# Changing a minibinder against an HxlR family regulator

The target is a DNA-binding HxlR family transcriptional regulator from Methanococcus maripaludis.

Target sequence: MSILKLLSKAYATDVLNLLNERGEMYFGEILNELDIHKSNLSKLLAEIEENGLVSLKEVSENKRMPKKYYKLTKKGLEILNKCNEIEKIQSENE

Starting binder sequence: SAEVKRLYTLVMVGFLLLLEVAPPEQRPEINRRARDVAQRQQRFRRRMRQGPSEEEARRHEASLRMRFQTLIEEIEALEAAIAAANS

Predicted complex (target, then binder):
């Protein structure tokens, strides 16, 4: 259950929600939207990608370093939907 | 508290994920445990609505937080055991 440990980390579901709302985003765009340190976001995205919750696409530019683009996978969306459904039920039972 | 709500969500997602891999004969017990967790959350919310002292509220929250953290570990162990049995 590395997914549960991953989901417990700060910003984990925030990243998933952001990608669900905006679609594919490159690293810099995600960094600008979240109040998170660059190295922490890089590590978090690697773990999320390793667990199959997002996919990574590298796009080469002529003279520049490749840009890394992330988008939510079907698995990532299914996990996020479970989280959101449970949160909705908690809200309704208050 | 926001932390208790977050841990509850993780526990319940954990049970849903267990149901995806558990053999059918284990599913009723997993569902029973999930219902017990839901009942504990409801009891906690009722206690908090009764206006406990700050110290009592802190104790109620800490107790439930510890139980949910333990359940996350138990869910991880059960998933690993199911995976080992299937390998």
């Amino acid at each position: 259950m590395s997914i549960l440990k991953l989901l417990s980390k700060a910003y984990a579901t925030d990243v998933l929600n952001l990608l669900n709302e905006r679609g594919e985003m490159y690293f810099g765009e995600i960094l600008n939207e979240l109040d998170i340190h660059k190295s922490n976001l890089s590590k978090l995205l690697a773990e999320i990608e390793e667990n199959g919750l997002v996919s990574l696409k590298e796009v080469s530019e002529n003279k520049r370093m490749p840009k890394k683009y992330y988008k939510l996978t079907k698995k990532g969306l299914e996990i996020l939907n479970k989280c959101n459904e449970i949160e909705k039920i908690q809200s309704e039972n208050e | 508290s926001a932390e208790v709500k977050r841990l509850y969500t993780l526990v319940m997602v954990g049970f849903l994920l267990l149901l995806e891999v558990a053999p059918p004969e284990q599913r009723p017990e997993i569902n029973r445990r999930a219902r017990d967790v839901a009942q504990r959350q409801q009891r906690f919310r009722r206690r908090m609505r009764q206006g406990p002292s700050e110290e009592e509220a802190r104790r109620h929250e800490a107790s439930l937080r510890m139980r949910f953290q333990t359940l996350i570990e138990e869910i991880e162990a059960l998933e690993a055991a199911i995976a080992a049995a299937n390998s």

All structures and binding outcomes here come from computational prediction, not from measurement.

## Lys5 to Glu, Thr9 to Ile, Arg45 to Asp, Glu76 to Trp

With glutamate in place of the binder's Lys5, isoleucine in place of Thr9, aspartate in place of Arg45 and tryptophan in place of Glu76, the predicted interaction loses much of its strength. The mutant cannot be placed reliably on the target, so the start remains the working design. There, Lys5 and Thr9 of helix 1 both hydrogen-bond to the target's Gln90, and Lys5 pairs with its Glu94. Charge reversal beside that acid may contribute, though no change is isolated.

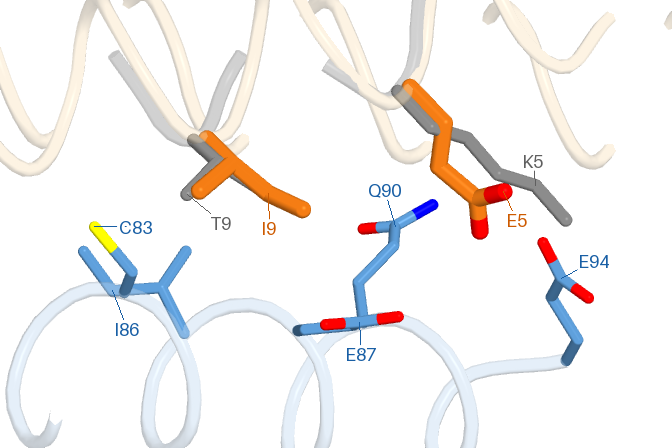
Isoleucine in place of Thr9 and glutamate in place of Lys5 near the target's Cys83, Ile86, Glu87, Gln90 and Glu94, with old side chains gray, new ones orange and target residues blue. Dashes in these pictures mark polar contacts in a single prediction; only those that persist from model to model count as bonds in the text.

## Leu10 to Tyr

For tyrosine in place of Leu10, predicted affinity is severely compromised. The leucine, in helix 1, rests against the target's Leu7 and Ser8, whereas the mutant finds no dependable binding position. The ring probably does not fit this space.

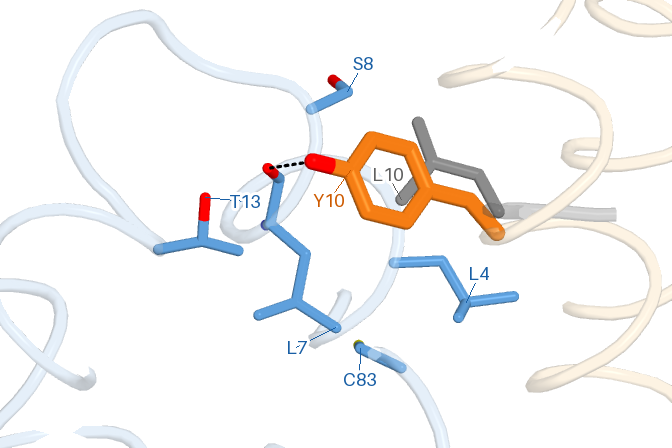
Tyrosine in place of Leu10, with the target's Leu4, Leu7, Ser8, Thr13 and Cys83.

## Glu79 to Tyr

The predicted effect of tyrosine in place of Glu79 is that binding gets neither stronger nor weaker. This helix 3 position gives up its contact with the target's Met1, while the binder's Glu76 gains a hydrogen bond to the target's Leu4 backbone. The working design keeps glutamate.

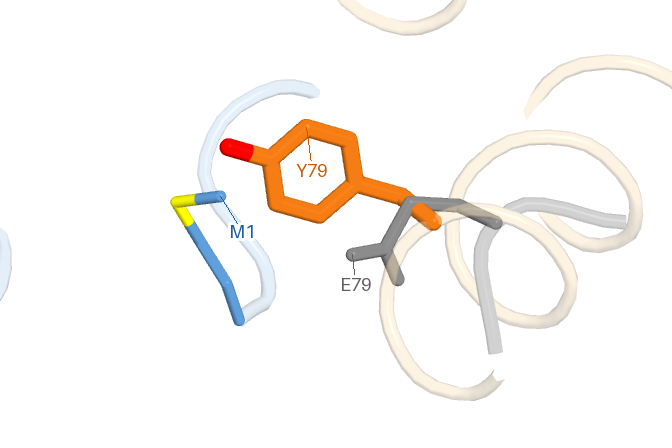
Tyrosine in place of Glu79, with the target's Met1.

## Lys5 to Leu

With leucine in place of Lys5, the modelled interaction weakens sharply. Leucine still lies against the target's Gln90 but loses the backbone hydrogen bond to it and the salt bridge to the target's Glu94. The binder's Thr9 also loses its bond to Gln90. Nonpolar contact alone seems a poor substitute for a long, positive side chain.

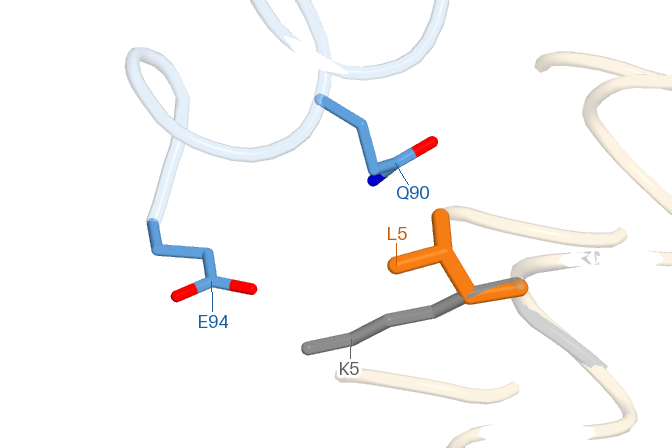
Leucine in place of Lys5, with the target's Gln90 and Glu94.

## Thr9 to Leu, Arg45 to Gln, Glu79 to Asp

For leucine in place of Thr9, glutamine in place of Arg45 and aspartate in place of Glu79, computed affinity is badly compromised. Leu9 still meets the target's Cys83, Ile86 and Glu87 but has no hydroxyl for Gln90. Gln45, in helix 2, loses arginine's bond to the target's Asn93 backbone, though the binder's Arg49 gains one. Asp79 still touches the target's Met1. The binder's Val13 and Leu17 leave the target's Lys82, suggesting that helix 1 sits less well.

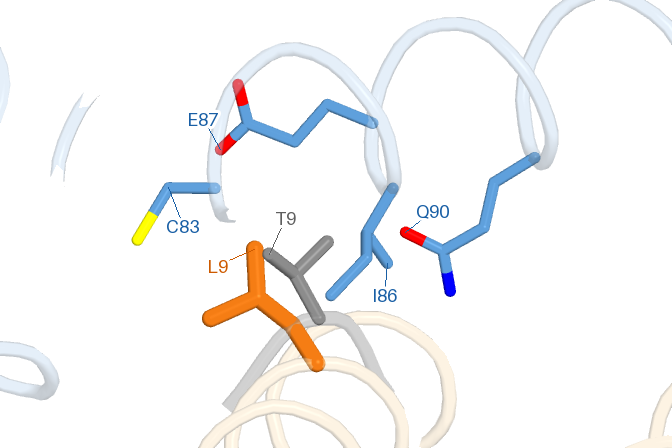
Leucine in place of Thr9, with the target's Cys83, Ile86, Glu87 and Gln90.

## Glu76 to Asp

Aspartate in place of Glu76 is predicted to give stronger binding, and this mutant becomes the working design. The glutamate, in helix 3, only grazes the target's Leu4 and Lys5. Aspartate hydrogen-bonds to the target's Ser2 and rests against its Lys5, while the binder's Leu10 gains contact with Leu4. The shorter acid appears better placed for the start of the target's first helix.

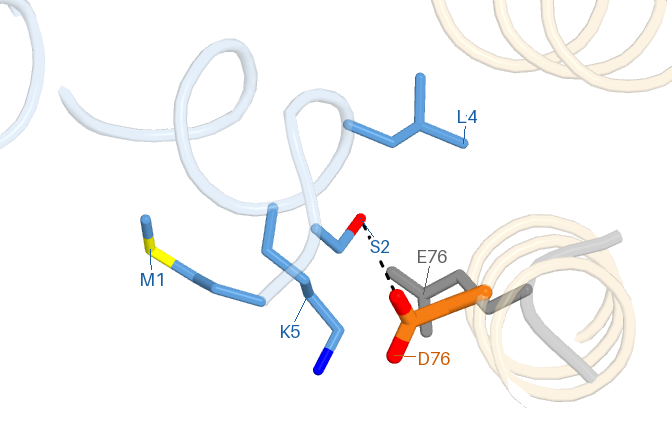
Aspartate in place of Glu76, with the target's Met1, Ser2, Leu4 and Lys5.

## Lys5 to Arg, Arg6 to His, Gln42 to Glu

With arginine in place of Lys5, histidine in place of Arg6 and glutamate in place of Gln42, the predicted interaction gains strength, and all three are carried forward. Arg5 keeps the backbone bond to the target's Gln90 and forms salt bridges with its Glu87 and Glu94, as suits a broad guanidinium group. The binder's Thr9 also bonds to Glu87. Position 6 trades a bond to the target's Ser8 backbone for one to the Leu7 backbone, plus contact with Thr13. Position 42, in helix 2, has no lasting contact either way. The credit cannot be divided.

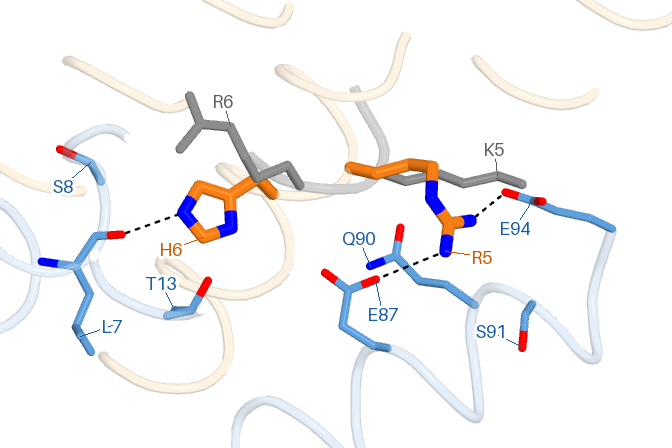
Arginine in place of Lys5 and histidine in place of Arg6, with the target's Leu7, Ser8, Thr13, Glu87, Gln90 and Glu94.

## Tyr8 to Ser, Gly14 to Ile, Ile75 to Tyr

For serine in place of Tyr8, isoleucine in place of Gly14 and tyrosine in place of Ile75, predicted affinity is heavily compromised. In helix 1, Ser8 bonds to the target's Gln90 but gives up the ring that covers Ile86 and Gln90. Ile14 meets the target's Leu4, while Tyr75 and Ile72 of helix 3 lose it. The binder's Arg5 and Gln41 also lose bonds to Gln90, so the new contacts apparently displace better ones.

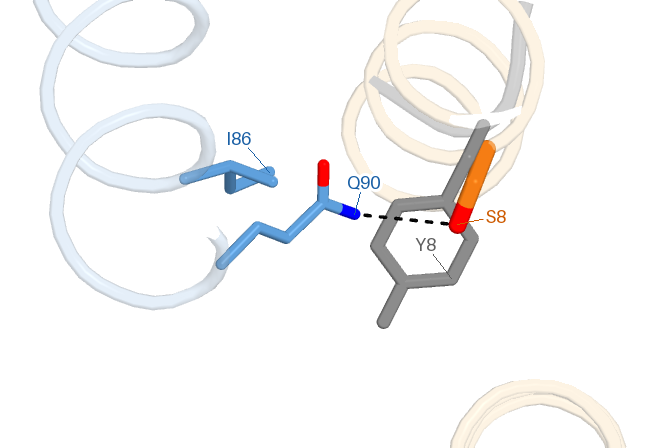
Serine in place of Tyr8, with the target's Ile86 and Gln90.

## Leu17 to His, Arg45 to His, Arg49 to Phe, Glu73 to Ser

Histidine in place of both Leu17 and Arg45, phenylalanine in place of Arg49 and serine in place of Glu73 are together predicted to give much weaker binding. His17 and its helix 1 neighbour Leu16 lose the target's Lys82, and uncharged Ser73 in helix 3 forfeits a salt bridge to the target's Lys5. These losses may matter more than the helix 2 arginines, whose contacts are marginal in the working design.

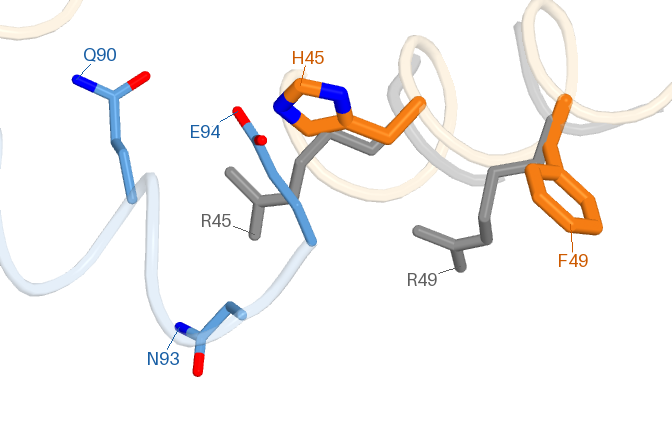
Histidine in place of Arg45 and phenylalanine in place of Arg49, with the target's Gln90, Asn93 and Glu94.

## Gln69 to Glu

With glutamate in place of Gln69, the modelled interaction keeps about the same strength. Neither side chain at this helix 3 position holds a contact with the target, and the change is not kept.

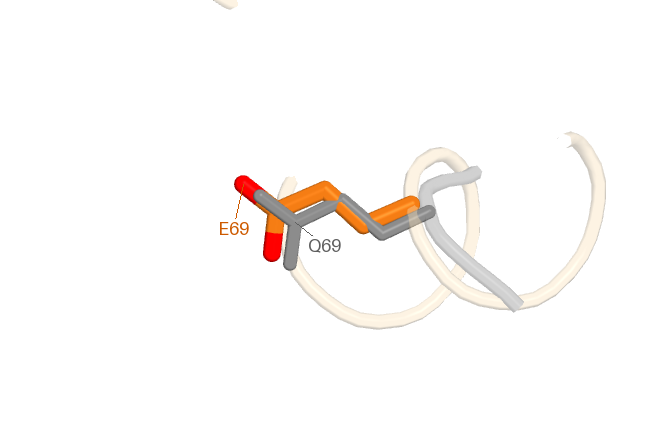
Glutamate in place of Gln69, with no target residue near enough to draw.

## Met12, Val13 and Ile75 to Leu

For leucine in place of Met12, Val13 and Ile75, computed affinity is compromised. In helix 1, Leu12 keeps the target's Ile86, and Leu13 keeps Lys82 but exchanges Cys83 for Leu4. Leu75 only brushes the target. The binder's Leu17 and Leu18 gain contacts, but its Arg5 loses bonds to the target's Glu87 and Gln90, and its Tyr8 leaves Ile86. Even conservative swaps seem able to shift the helix.

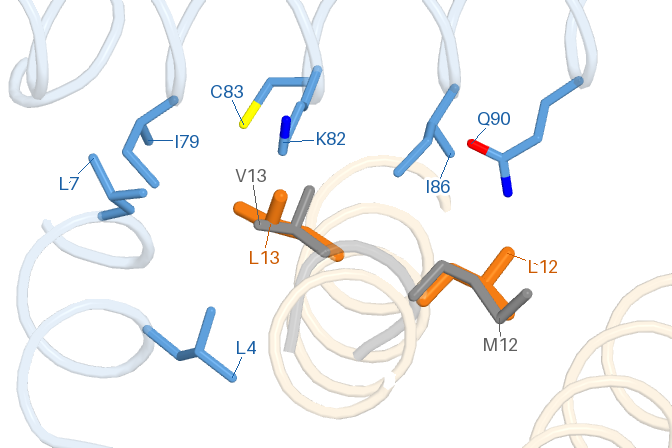
Leucine in place of Val13 and Met12, with the target's Leu4, Leu7, Ile79, Lys82, Cys83 and Ile86.

## Thr9 to Arg

The predicted effect of arginine in place of Thr9 is far weaker binding. Arginine still bonds to the target's Gln90 but loses threonine's contact with Cys83 and its bond to Glu87. The binder's Arg5 also loses Glu87, and its Gln41 loses Gln90. This site appears to need a side chain that is both small and polar.

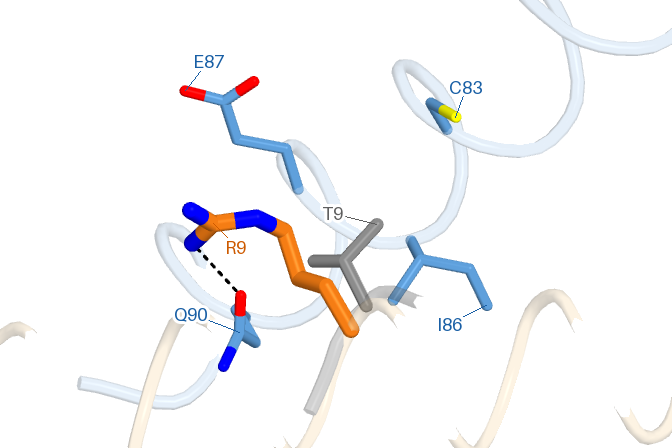
Arginine in place of Thr9, with the target's Cys83, Ile86, Glu87 and Gln90.

## Glu79 to Tyr in the current working design

With tyrosine in place of Glu79, the predicted interaction again keeps its strength. Neither residue now makes a lasting target contact, and the working design is unchanged.

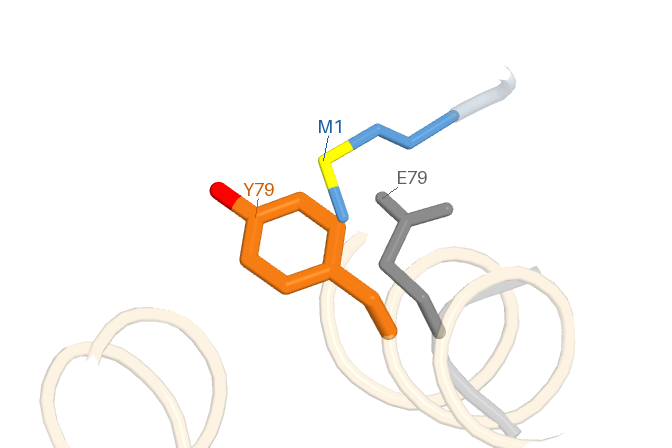
Tyrosine in place of Glu79, with the target's Met1.

## Met12 to Gln, Ser63 to Ala, Leu78 to Glu, Glu79 to Tyr

For glutamine in place of Met12, alanine in place of Ser63, glutamate in place of Leu78 and tyrosine in place of Glu79, predicted affinity is improved, and all four enter the working design. Gln12 lies against the target's Ile86 as methionine does, and the three helix 3 positions have no persistent contact. The binder's Arg45 gains a bond to the target's Gln90, and its Asp76 trades the bond to the target's Ser2 for one to the Leu4 backbone. The changed residues' own contacts do not explain the gain.

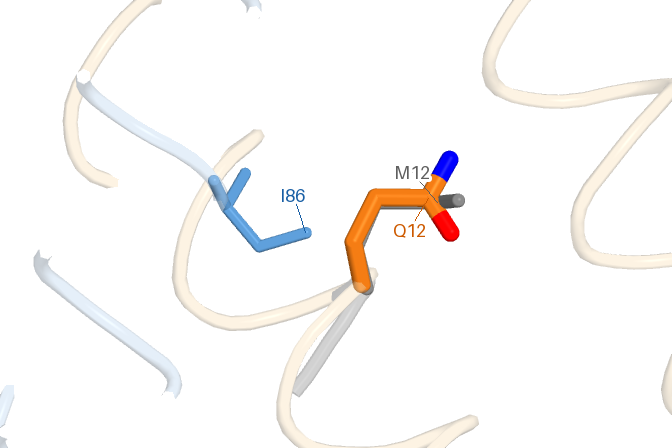
Glutamine in place of Met12, with the target's Ile86.

## Gly14 to Ala

The expected effect of alanine in place of Gly14 is much weaker binding. The added methyl meets the target's Leu4, which glycine only skims, but the binder's Ile75 loses that leucine. The binder's His6 also leaves the target's Thr13, and its Glu73 loses the salt bridge to the target's Lys5. As with isoleucine here, a side chain seems to take space that Leu4 needs.

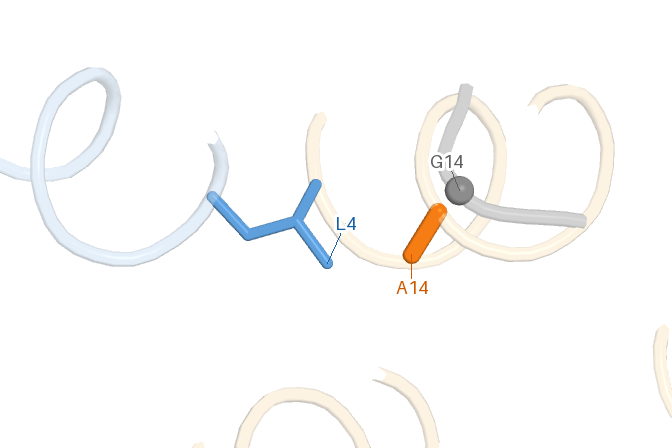
Alanine in place of Gly14, with the target's Leu4.

## Arg5 to Asn, Tyr8 to Ser, Leu16 to Tyr

With asparagine in place of Arg5, serine in place of Tyr8 and tyrosine in place of Leu16, the modelled interaction loses a great deal of strength. Arginine's links to the target's Glu87, Gln90, Ser91 and Glu94 shrink to a hydrogen bond with Glu94. Ser8 again bonds to Gln90 but leaves Ile86. Tyr16 keeps the target's Lys82, which the binder's Leu17 and Glu20 lose. Both ends of helix 1 appear to loosen.

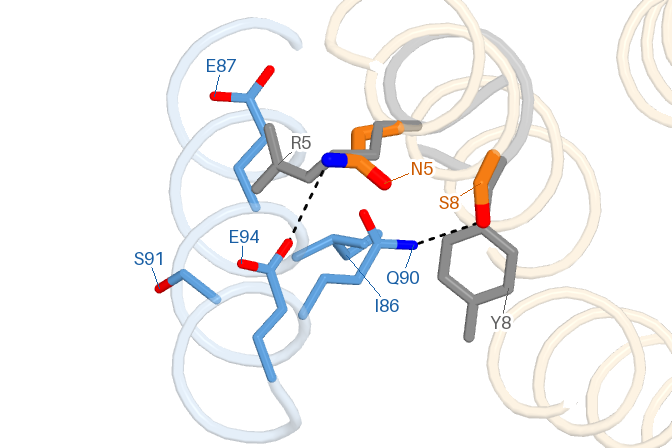
Asparagine in place of Arg5 and serine in place of Tyr8, with the target's Ile86, Glu87, Gln90, Ser91 and Glu94.

## Arg5 to Trp, Leu10 to Met, Leu17 to Asp, Ile72 to Glu

For tryptophan in place of Arg5, methionine in place of Leu10, aspartate in place of Leu17 and glutamate in place of Ile72, computed affinity is severely compromised. No trustworthy complex emerges. Arg5's charge is gone, and acids replace nonpolar residues that meet the target's Lys82, Leu4 and Lys5. Any of the changes could contribute.

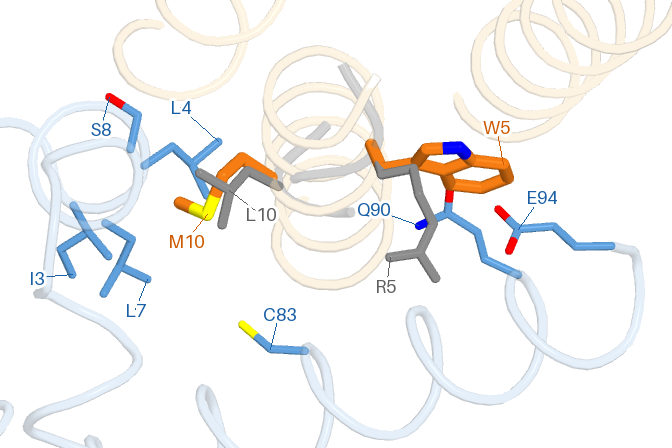
Tryptophan in place of Arg5 and methionine in place of Leu10, laid onto the earlier design's pose, with the target's Leu4, Leu7, Ser8, Gln90 and Glu94.

## Arg5 to Asn, Leu17 to Met, Glu73 to Asp

Asparagine in place of Arg5, methionine in place of Leu17 and aspartate in place of Glu73 are together predicted to give weaker binding. Asp73 preserves the salt bridge to the target's Lys5, but Asn5 only grazes the target's Gln90 and Met17 leaves its Lys82. The binder's Ile75 and Asp76 also lose interactions with the target's Leu4. The lost Arg5 salt bridges are a plausible contributor.

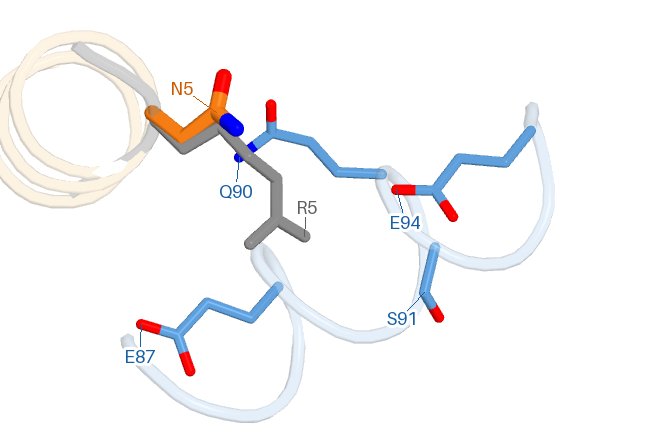
Asparagine in place of Arg5, with the target's Glu87, Gln90, Ser91 and Glu94.

## The final design

The best design carries Arg5, His6, Gln12, Glu42, Ala63, Asp76, Glu78 and Tyr79. It is predicted to bind far better than the start, with a confidently modelled interface.

Final binder sequence: SAEVRHLYTLVQVGFLLLLEVAPPEQRPEINRRARDVAQRQERFRRRMRQGPSEEEARRHEAALRMRFQTLIEEIDAEYAAIAAANS

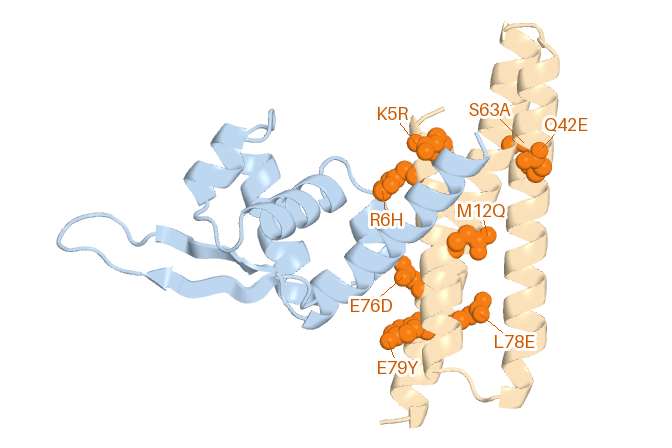
The whole final complex, with the target pale blue, the binder pale orange and side chains that differ from the start as orange spheres.

## What this target wants

The predictions favor a binder whose helix 1 carries most of the interface. Position 5 suits a long positive side chain, with arginine reaching the target's Glu87 and Glu94. Position 9 suits a small, polar threonine, which joins the binder's Gln41 and Arg45 in bonding to the target's Gln90. The best design also covers the target's Ile86 with Tyr8, meets its Leu7 with His6 and Leu10, and surrounds its Lys82 with nonpolar Val13, Leu16 and Leu17 and acidic Glu20.

Around the target's Leu4 and Lys5, the predictions favor glycine at binder position 14, isoleucines at 72 and 75, an acid at 73 and a short aspartate at 76. Positions 69 and 79 tolerate the changes tried. The predictions argue against removing the positive charge at 5, enlarging 9 or 10, and adding even a methyl at 14, where one new contact costs several others.